# Side-chain requirements of an antibody Fv against YghG

This site on *Escherichia coli* lipoprotein YghG poses a mixed chemical problem. Aliphatic and aromatic side chains from helices and strands lie beside amides and charged groups, so a binder must cover nonpolar surface while satisfying the polar groups it takes out of water.

Target sequence: CASHNENASLLAKKQAQNISQNLPIKSAGYTLVLAQSSGTTVKMTIISEAGTQTTQTPDAFLTSYQRQMCADPTVKLMITEGINYSITINDTRTGNQYQRKLDRTTCGIVKA

Starting Fv: VH: EVQLVESGGGLVQPGRSLRLSCTASGFDLEFRSIDWVRQAPGKGLEWVAEIRTKVYGFHTEYAESVKGRFTISRDDSKSIVYLQMNSLRTEDTALYYCTRDRSVFGPFSSGGTFVVWGKGTTVTVSS VL: DIQMTQSPSSVSASVGDRVTITCRASQSISDDLNWYQQKPGKAPKLLIYKANNLQSGVPSRFSGSGSGTDFTLTISSLQPEDFASYFCQQHYSSTVTFGGGTKVEME

Here is the predicted structure of the unmutated complex.
Amino acid sequence: CASHNENASLLAKKQAQNISQNLPIKSAGYTLVLAQSSGTTVKMTIISEAGTQTTQTPDAFLTSYQRQMCADPTVKLMITEGINYSITINDTRTGNQYQRKLDRTTCGIVKA
Amino acid sequence: EVQLVESGGGLVQPGRSLRLSCTASGFDLEFRSIDWVRQAPGKGLEWVAEIRTKVYGFHTEYAESVKGRFTISRDDSKSIVYLQMNSLRTEDTALYYCTRDRSVFGPFSSGGTFVVWGKGTTVTVSS
Amino acid sequence: DIQMTQSPSSVSASVGDRVTITCRASQSISDDLNWYQQKPGKAPKLLIYKANNLQSGVPSRFSGSGSGTDFTLTISSLQPEDFASYFCQQHYSSTVTFGGGTKVEME
Repeated sequence: CASHNENASLLAKKQAQNISQNLPIKSAGYTLVLAQSSGTTVKMTIISEAGTQTTQTPDAFLTSYQRQMCADPTVKLMITEGINYSITINDTRTGNQYQRKLDRTTCGIVKA
Repeated sequence: EVQLVESGGGLVQPGRSLRLSCTASGFDLEFRSIDWVRQAPGKGLEWVAEIRTKVYGFHTEYAESVKGRFTISRDDSKSIVYLQMNSLRTEDTALYYCTRDRSVFGPFSSGGTFVVWGKGTTVTVSS
Repeated sequence: DIQMTQSPSSVSASVGDRVTITCRASQSISDDLNWYQQKPGKAPKLLIYKANNLQSGVPSRFSGSGSGTDFTLTISSLQPEDFASYFCQQHYSSTVTFGGGTKVEME
């Protein structure tokens, strides 16, 4: 049988491919433009396009996104299987980058 | 390369049954909700049914016009979604599309936004 | 079910015209409103999602506006390929509904 880490890496790749088929997609002035896998991590890249059209700062947006993702049954299952998510916002106006990692700890998923 | 292919349409008499299939390729069906949308000849679009994924308990929703007569189901191992249509009526005559929404998690989620469509399969209910 | 009333049912227009199509929901649907284009013999094509977001690959002459109950699709300068039927669709409710459609036809 494949190891737990090898299974999680395969799932991360499948999840990234699945998300990529929906991109790009916009919400509240933010655009999810890329989803890739690296090992057991699903890396998601968001850009902020217009400062006057965003209703939330990048940190506030990431906090909301984290909350909603952590509540999603599919995301919970993936994290339980050993996947984590790395979400990055590249703010094109300032050049600043904001990042969150979603895993058992940051999503509050108890049960080792 | 993402595709949805409908099959199983045909001519049937009122009161009879028919089962449609939607075969998915180019993506993992187990991670996607699938809907059926129909269009009567020369008419507009009518949403018919939705089936969600296993992690959502395979939750289903139906349009009022088909509730109790139609059943949507899925076999993820075969990458197929089914629409069982019982007690068919002449007003069920339509081209039936299966479709996949564009939903992604969290703030980008927009379930019920249909991006991938099949070519459809025709159901004609007449005596 | 949330009823979607779309108007007009048809419009005759010329290339270069500004065309406006409206959609009214029977209750507030926030911004959970999509617009589709459909040409004869083809499946619908998503144009606008979440009331005012342009789907990738859709020309910028298409725009959407509105929230709550009243929504508008605008084609700023009609092109020959834009003669088609257009449908609004809400996804606020767990039961999806479409508008009745608007046929945009030449002259």

The prefixes H: and L: mark the binder's heavy and light chains, target residues are unprefixed, and numbering is sequential along each chain. All structures and binding changes are computational predictions, not observations. Each mutant is built on, and compared with, the best design so far, called the baseline.

## 1. H:Arg32 and H:Phe105

Changing H:Arg32 to Gln and H:Phe105 to Leu is expected to leave the complex about as stable. Glutamine keeps a hydrogen bond to Asn18 but not Asn22. Leucine retains Ile19, Met69 and Val75, the ring's nonpolar partners, which may be sufficient. The baseline stays.

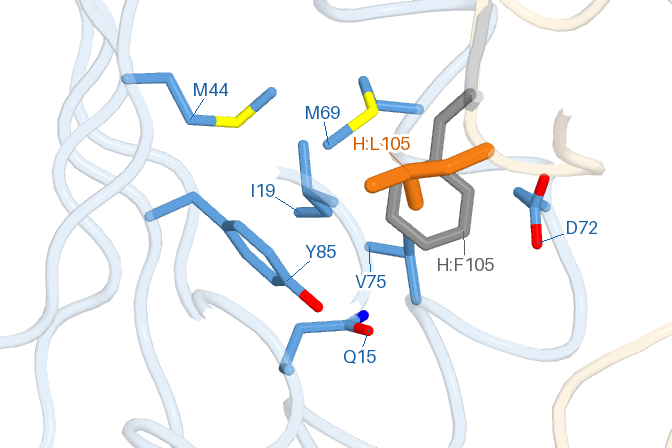
H:Phe105 to Leu near Ile19, Met69 and Val75, with the old side chain gray, the new orange and target residues blue. Only one of the repeated predictions is pictured each time, with dashes for its possible hydrogen bonds; a bond that most other predictions lack is treated as absent in the text.

## 2. H:Arg32, H:Arg102 and H:Ser103

With H:Arg32 to Asn, H:Arg102 to Met and H:Ser103 to Gly, predicted association improves. Asparagine still bonds to Asn18, and a backbone hydrogen bond to Asn22 passes from H:103 to H:102. Methionine may suit nonpolar Ile25 better than arginine does, although its effect is not isolated. All three carry forward.

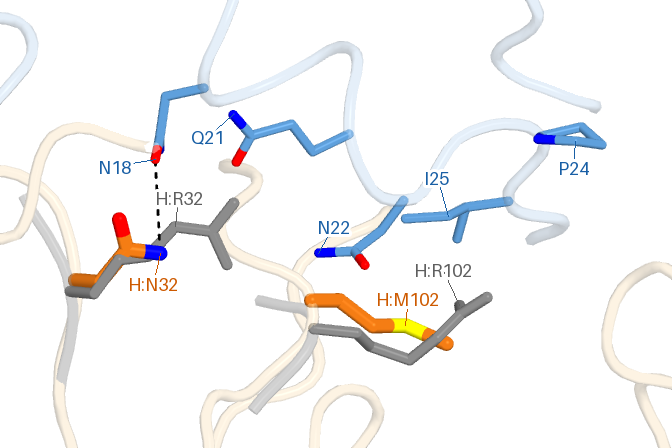
H:Arg102 to Met and H:Arg32 to Asn beside Asn18, Asn22 and Ile25.

## 3. H:Asn32, H:Phe105 and H:Ser109

Introducing H:Asn32 to Arg, H:Phe105 to Val and H:Ser109 to Asp should make little difference to modelled binding. Arginine regains Asn22, whereas valine gives up Gln15, Ile19 and Thr74, and aspartate approaches the similarly charged Asp72. These effects may cancel, and nothing is kept.

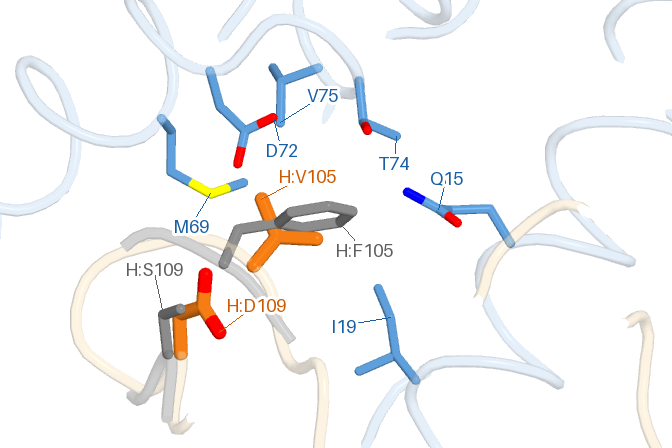
H:Phe105 to Val and H:Ser109 to Asp with Met69, Asp72 and Val75.

## 4. H:Gly106, H:Pro107 and H:Val115

Against the baseline, H:Gly106 to Asn, H:Pro107 to Gln and H:Val115 to Tyr confer greatly diminished predicted binding. Proline previously lay against Phe61, Tyr65 and Gln68, but this mutant cannot be placed reliably. Glycine and proline may set the shape of the CDR-H3 loop.

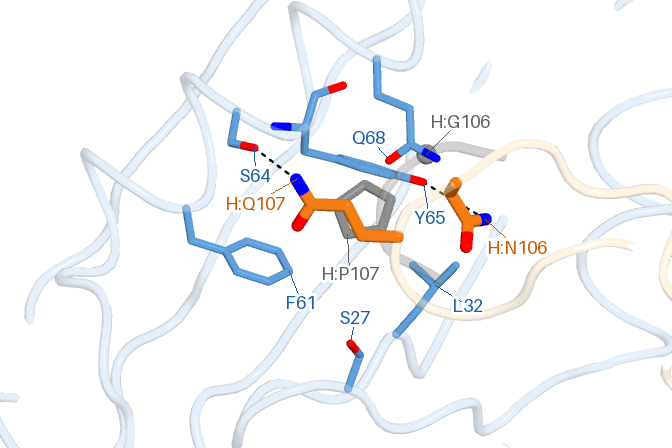
H:Pro107 to Gln and H:Gly106 to Asn with Phe61, Tyr65 and Gln68.

## 5. H:Phe27, H:Phe31 and H:Met102

After H:Phe27 to Ser, H:Phe31 to Thr and H:Met102 to Ala, the binder is predicted to lose affinity. H:Phe27 makes little contact to begin with, but threonine loses Met78 and alanine loses Ile25. A new salt bridge from H:Glu30 to Lys14 apparently cannot repay this nonpolar loss.

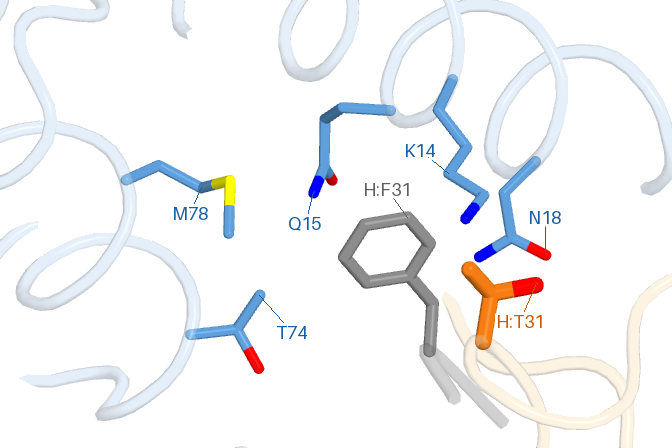
H:Phe31 to Thr near Lys14, Asn18 and Met78.

## 6. H:Asn32 and H:Phe105

With H:Asn32 to Arg and H:Phe105 to Val in place, modelled engagement roughly matches the baseline, which is retained. Arginine adds a bond to Asn22, while valine covers only Met69 and Asp72. Comparison with mutant 3 suggests that H:Asp109 matters little in this setting.

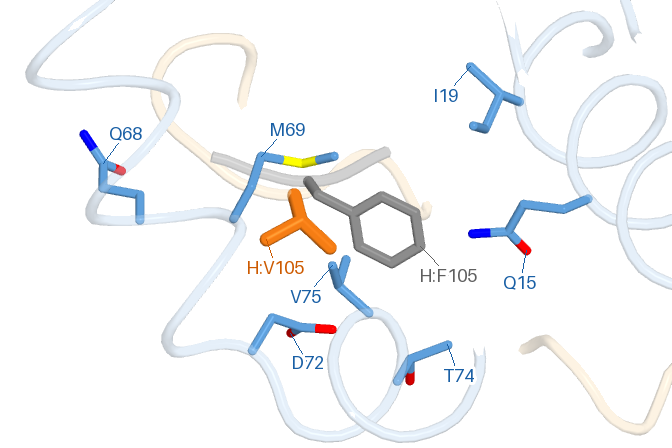
H:Phe105 to Val near Ile19, Met69 and Asp72.

## 7. H:Asn32, H:Ser109 and H:Ser110

Together, H:Asn32 to Arg, H:Ser109 to Asp and H:Ser110 to Gln are expected to strengthen the complex. Arginine, rich in hydrogen-bond donors, adds a bond to the Asn18 backbone. Aspartate has no stable partner, and glutamine only grazes Ile25 and Lys26. Credit cannot be apportioned, and all three enter the baseline.

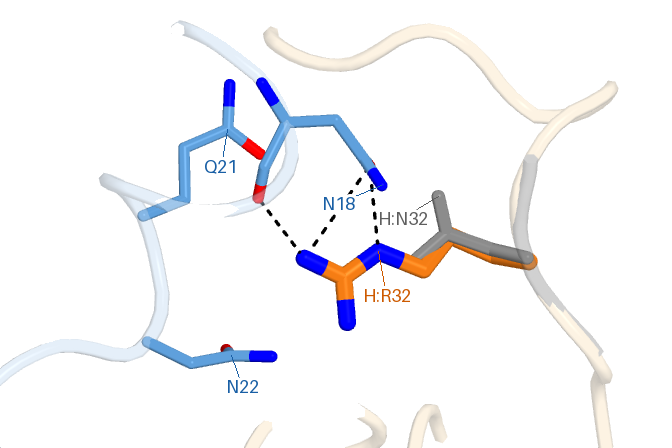
H:Asn32 to Arg beside Asn18, Gln21 and Asn22.

## 8. H:Val104 and H:Phe105

With H:Val104 to Gly and H:Phe105 to Val, computed association improves. Glycine surrenders packing against Ile19 and Ile25, while H:Val105 meets Ile19, Met44, Tyr65 and Met69. Since mutants 3 and 6 carry this valine without gain, the flexible neighbouring glycine may let it settle differently. Both substitutions are kept.

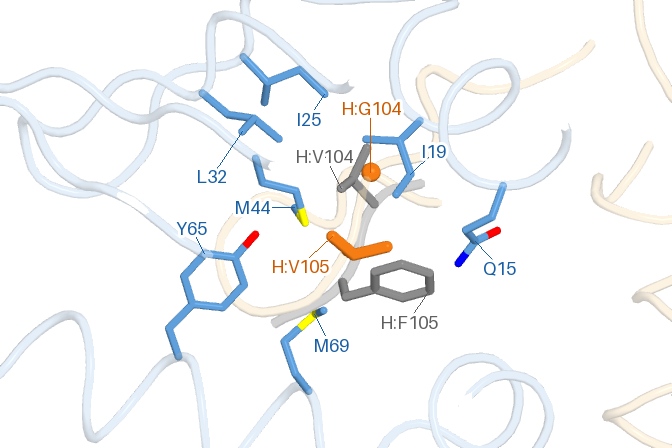
H:Phe105 to Val and H:Val104 to Gly among Ile19, Met44, Tyr65 and Met69.

## 9. H:Tyr56 and H:Asp101

Adding H:Tyr56 to Leu and H:Asp101 to Leu should make modelled binding weaker. H:56 still rests on Pro73, and H:101 still skims Asn22. H:Met102 loses its packing against Asn22, but the contacts offer no clear explanation.

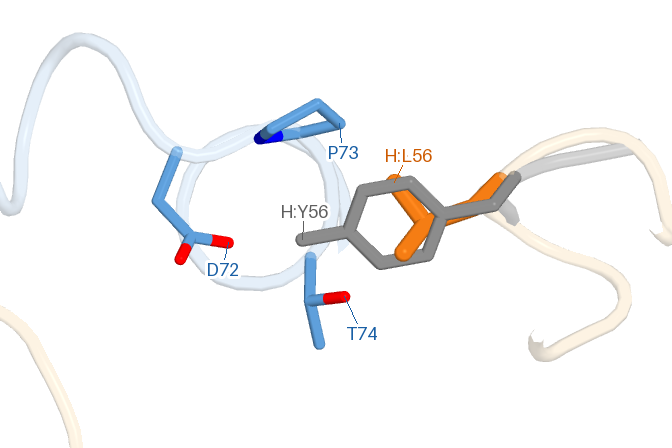
H:Tyr56 to Leu beside Asp72, Pro73 and Thr74.

## 10. H:Phe58, L:His91 and L:Thr95

Relative to the baseline, H:Phe58 to Tyr, L:His91 to Ala and L:Thr95 to Val confer essentially no change in predicted binding. None holds a lasting target contact before or after, which may explain the tolerance. They are not adopted.

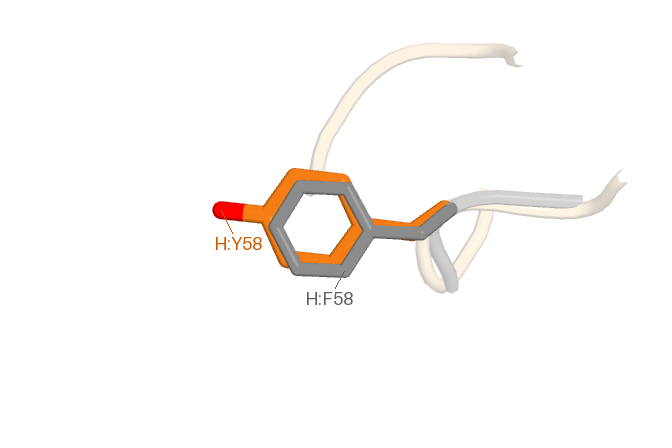
H:Phe58 to Tyr, with no target residue near enough to draw.

## 11. H:Phe31 and H:Phe108

After H:Phe31 to Asp and H:Phe108 to Val, predicted affinity falls sharply. Aspartate forms a salt bridge with Lys14, but the pose shifts. Valine touches Gln68 and Met69, abandoning the ring's pocket around Ile25, Leu32, Ile46, Phe61 and Tyr65. Charge pairing probably cannot replace that burial.

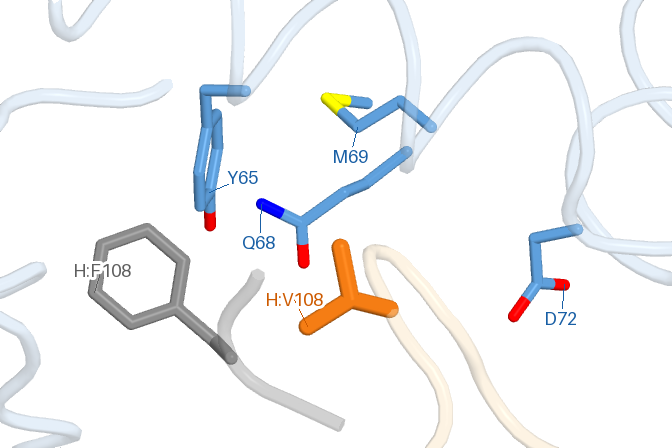
H:Phe108 to Val near Tyr65, Gln68 and Met69, with the old binder overlaid on the new pose.

## 12. H:Tyr56, H:Val105 and H:Phe108

With H:Tyr56 to Trp, H:Val105 to Leu and H:Phe108 to Gln in place, modelled engagement is far worse. No dependable pose emerges, so the new contacts are unknown. A polar amide plausibly suits the nonpolar pocket of H:Phe108 poorly, though the other substitutions may contribute.

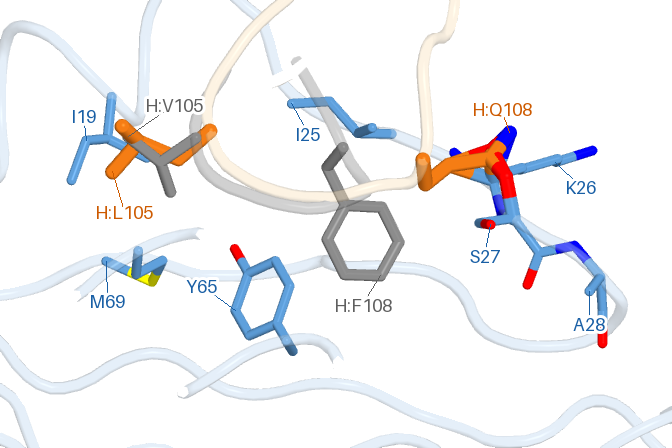
H:Phe108 to Gln and H:Val105 to Leu with Ile19, Ile25 and Tyr65.

## 13. H:Phe31, H:Tyr56 and H:Pro107

Combining H:Phe31 to Trp, H:Tyr56 to Phe and H:Pro107 to Ser is expected to weaken the complex. Tryptophan trades Lys14 and Asn18 for Thr74, Leu77 and Met78, while H:56 keeps Pro73. Serine loses proline's packing against Phe61, Tyr65 and Gln68 and its backbone bond to Ser27, a likely cost.

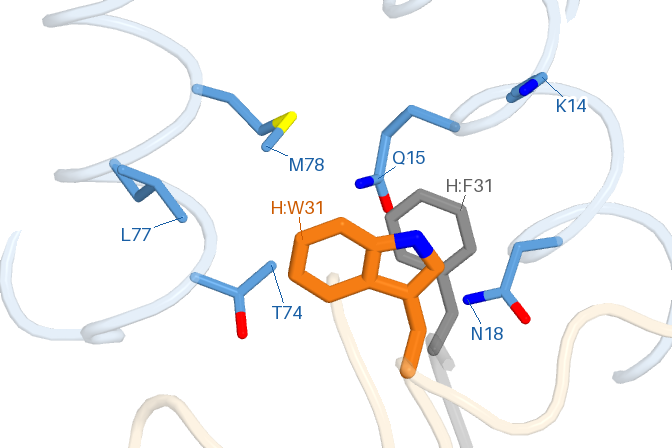
H:Phe31 to Trp among Lys14, Asn18, Leu77 and Met78.

## 14. H:Ser33 and L:Asp32

With H:Ser33 to Trp and L:Asp32 to Tyr, predicted association improves. Neither position contacts the target steadily, so the effect is presumably indirect, perhaps through loop support. H:Phe31 gains Leu11 and a backbone bond to Asn18, and the H:Met102 backbone bonds to Asn22. Both substitutions join the baseline.

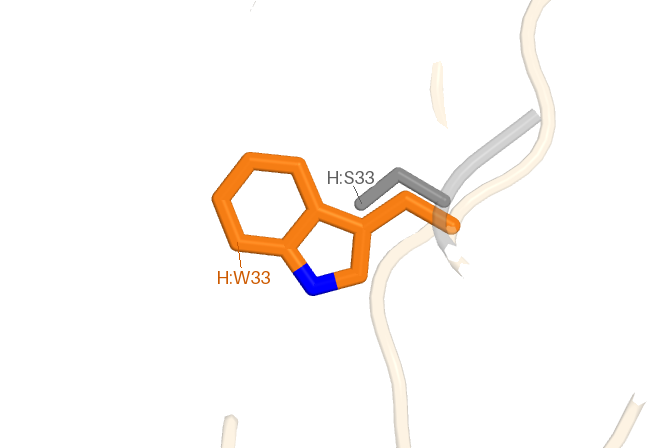
H:Ser33 to Trp, with no target residue within drawing range.

## 15. H:Asp28, H:Arg32 and H:Gly104

Introducing H:Asp28 to Asn, H:Arg32 to Asn and H:Gly104 to Asn should make modelled binding much weaker. H:28 stays peripheral, but arginine's bonds to Asn18 and Asn22 vanish, as does glycine's backbone bond to Thr74. Because mutant 2 accommodates H:Asn32, the penalty may reflect H:104 or the altered surroundings.

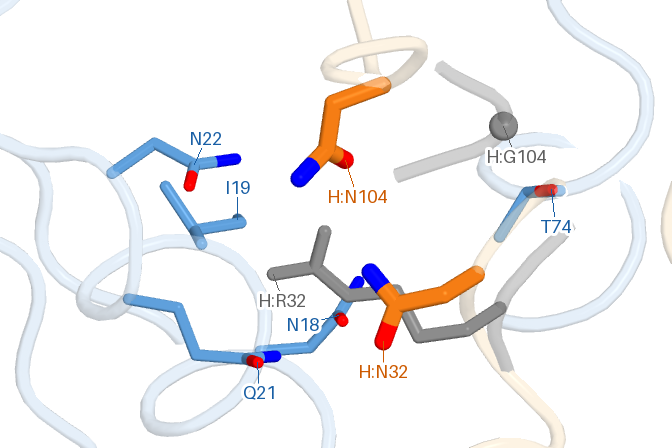
H:Arg32 to Asn and H:Gly104 to Asn near Asn18, Asn22 and Thr74.

## 16. H:Phe108 and L:Asn53

Judged against the baseline, H:Phe108 to Val and L:Asn53 to Tyr confer diminished predicted binding. Valine reaches only Tyr65 and Gln68, losing most of the pocket. Tyrosine lies against Lys26 and Ser27 and bonds to the Ala28 backbone, perhaps compensating in part.

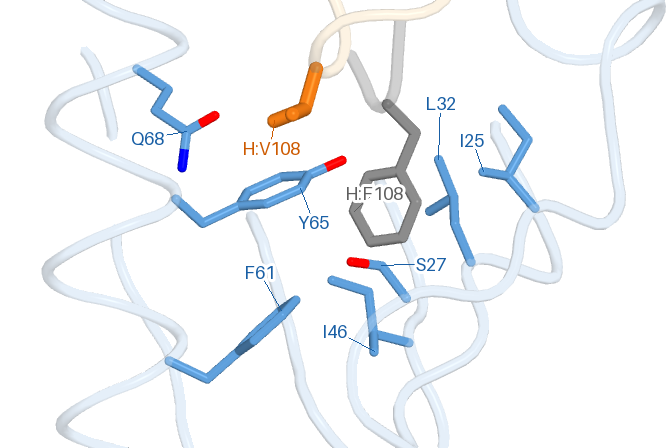
H:Phe108 to Val with Ile25, Leu32, Phe61 and Tyr65.

## 17. H:Gly104, H:Pro107 and H:Phe108

After H:Gly104 to Thr, H:Pro107 to Tyr and H:Phe108 to Leu, the binder shows a large computed loss of affinity. Threonine loses the Thr74 bond. Proline now sits on Ile19, Met44 and Met69, of which tyrosine keeps only Met69 while finding other partners. Leucine misses Leu32 and Ile46, suggesting that hydrophobicity alone does not fill this pocket.

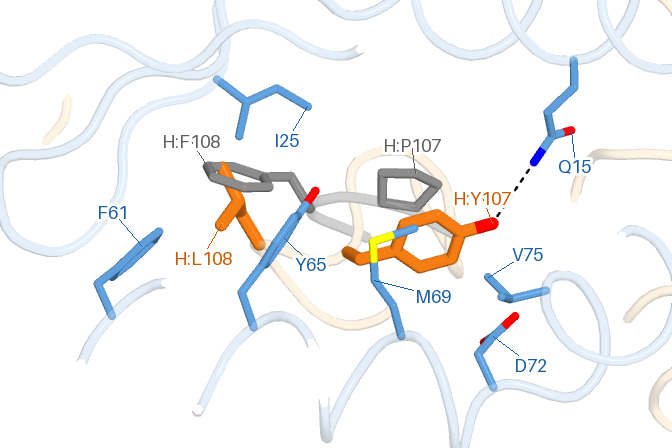
H:Phe108 to Leu and H:Pro107 to Tyr among Ile25, Phe61, Tyr65 and Met69.

## 18. H:Asp28, H:Val105 and L:Tyr49

With H:Asp28 to Gln, H:Val105 to Leu and L:Tyr49 to Phe in place, predicted engagement is far poorer. The pose shifts, with H:28 still marginal. Leucine keeps Ile19 but loses the backbone bond to Gln15. Phenylalanine keeps Ile25 but lacks the hydroxyl that bonds to the Lys26 backbone. Either loss may contribute.

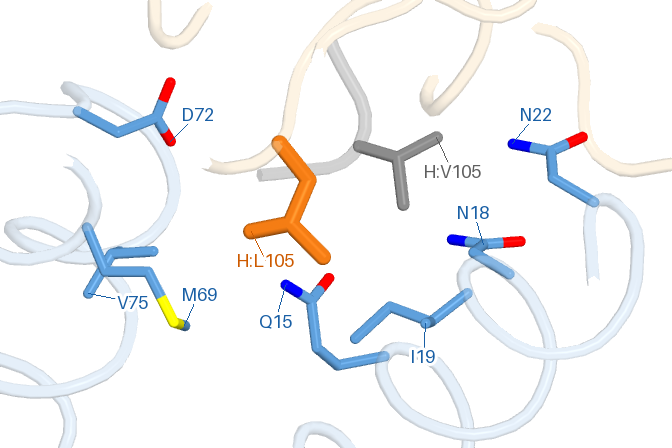
H:Val105 to Leu beside Gln15, Asn18 and Ile19.

## What YghG asks of a binder

Mutant 14 is the best design overall, with predicted binding far better than the start. It carries H:Trp33, H:Met102, H:Gly103, H:Gly104, H:Val105, H:Asp109, H:Gln110 and L:Tyr32, with H:Arg32 restored.

Final Fv: VH: EVQLVESGGGLVQPGRSLRLSCTASGFDLEFRWIDWVRQAPGKGLEWVAEIRTKVYGFHTEYAESVKGRFTISRDDSKSIVYLQMNSLRTEDTALYYCTRDMGGVGPFDQGGTFVVWGKGTTVTVSS VL: DIQMTQSPSSVSASVGDRVTITCRASQSISDYLNWYQQKPGKAPKLLIYKANNLQSGVPSRFSGSGSGTDFTLTISSLQPEDFASYFCQQHYSSTVTFGGGTKVEME

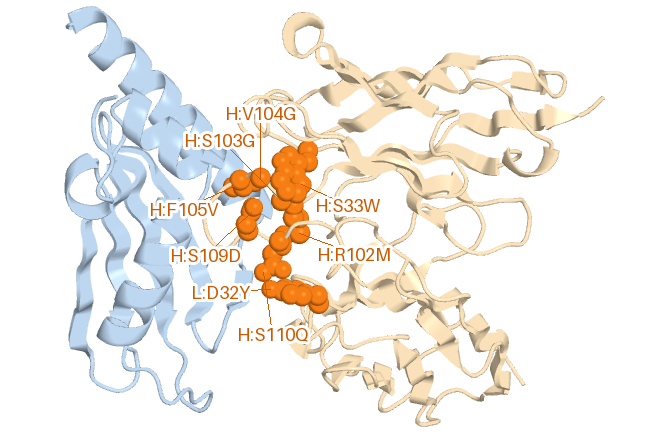
The final complex, with the target pale blue, the binder pale orange and side chains that differ from the start as orange spheres.

The predictions favor a nonpolar centre, with H:Phe108 in the pocket of Ile25, Leu32, Ile46, Phe61 and Tyr65, and H:Pro107 against Ile19, Met44 and Met69. Every mutant replacing either fares worse, although always with other substitutions present. The preferred loop places methionine at H:102 against Ile25, followed by two glycines and a nonpolar residue at H:105, whose best size depends on context.

Around this centre, the models favor hydrogen-bond donors, with H:Arg32 serving Asn18 and Asn22, H:Arg100 serving Gln21, H:Tyr56 serving Asp72 and L:Tyr49 serving the Lys26 backbone. Aromatic H:Phe31 covers Leu11 and Met78. The predictions argue against smaller or polar residues at H:108, against enlarging H:Gly104 in the final loop, and against trading nonpolar packing for salt bridges to Lys14.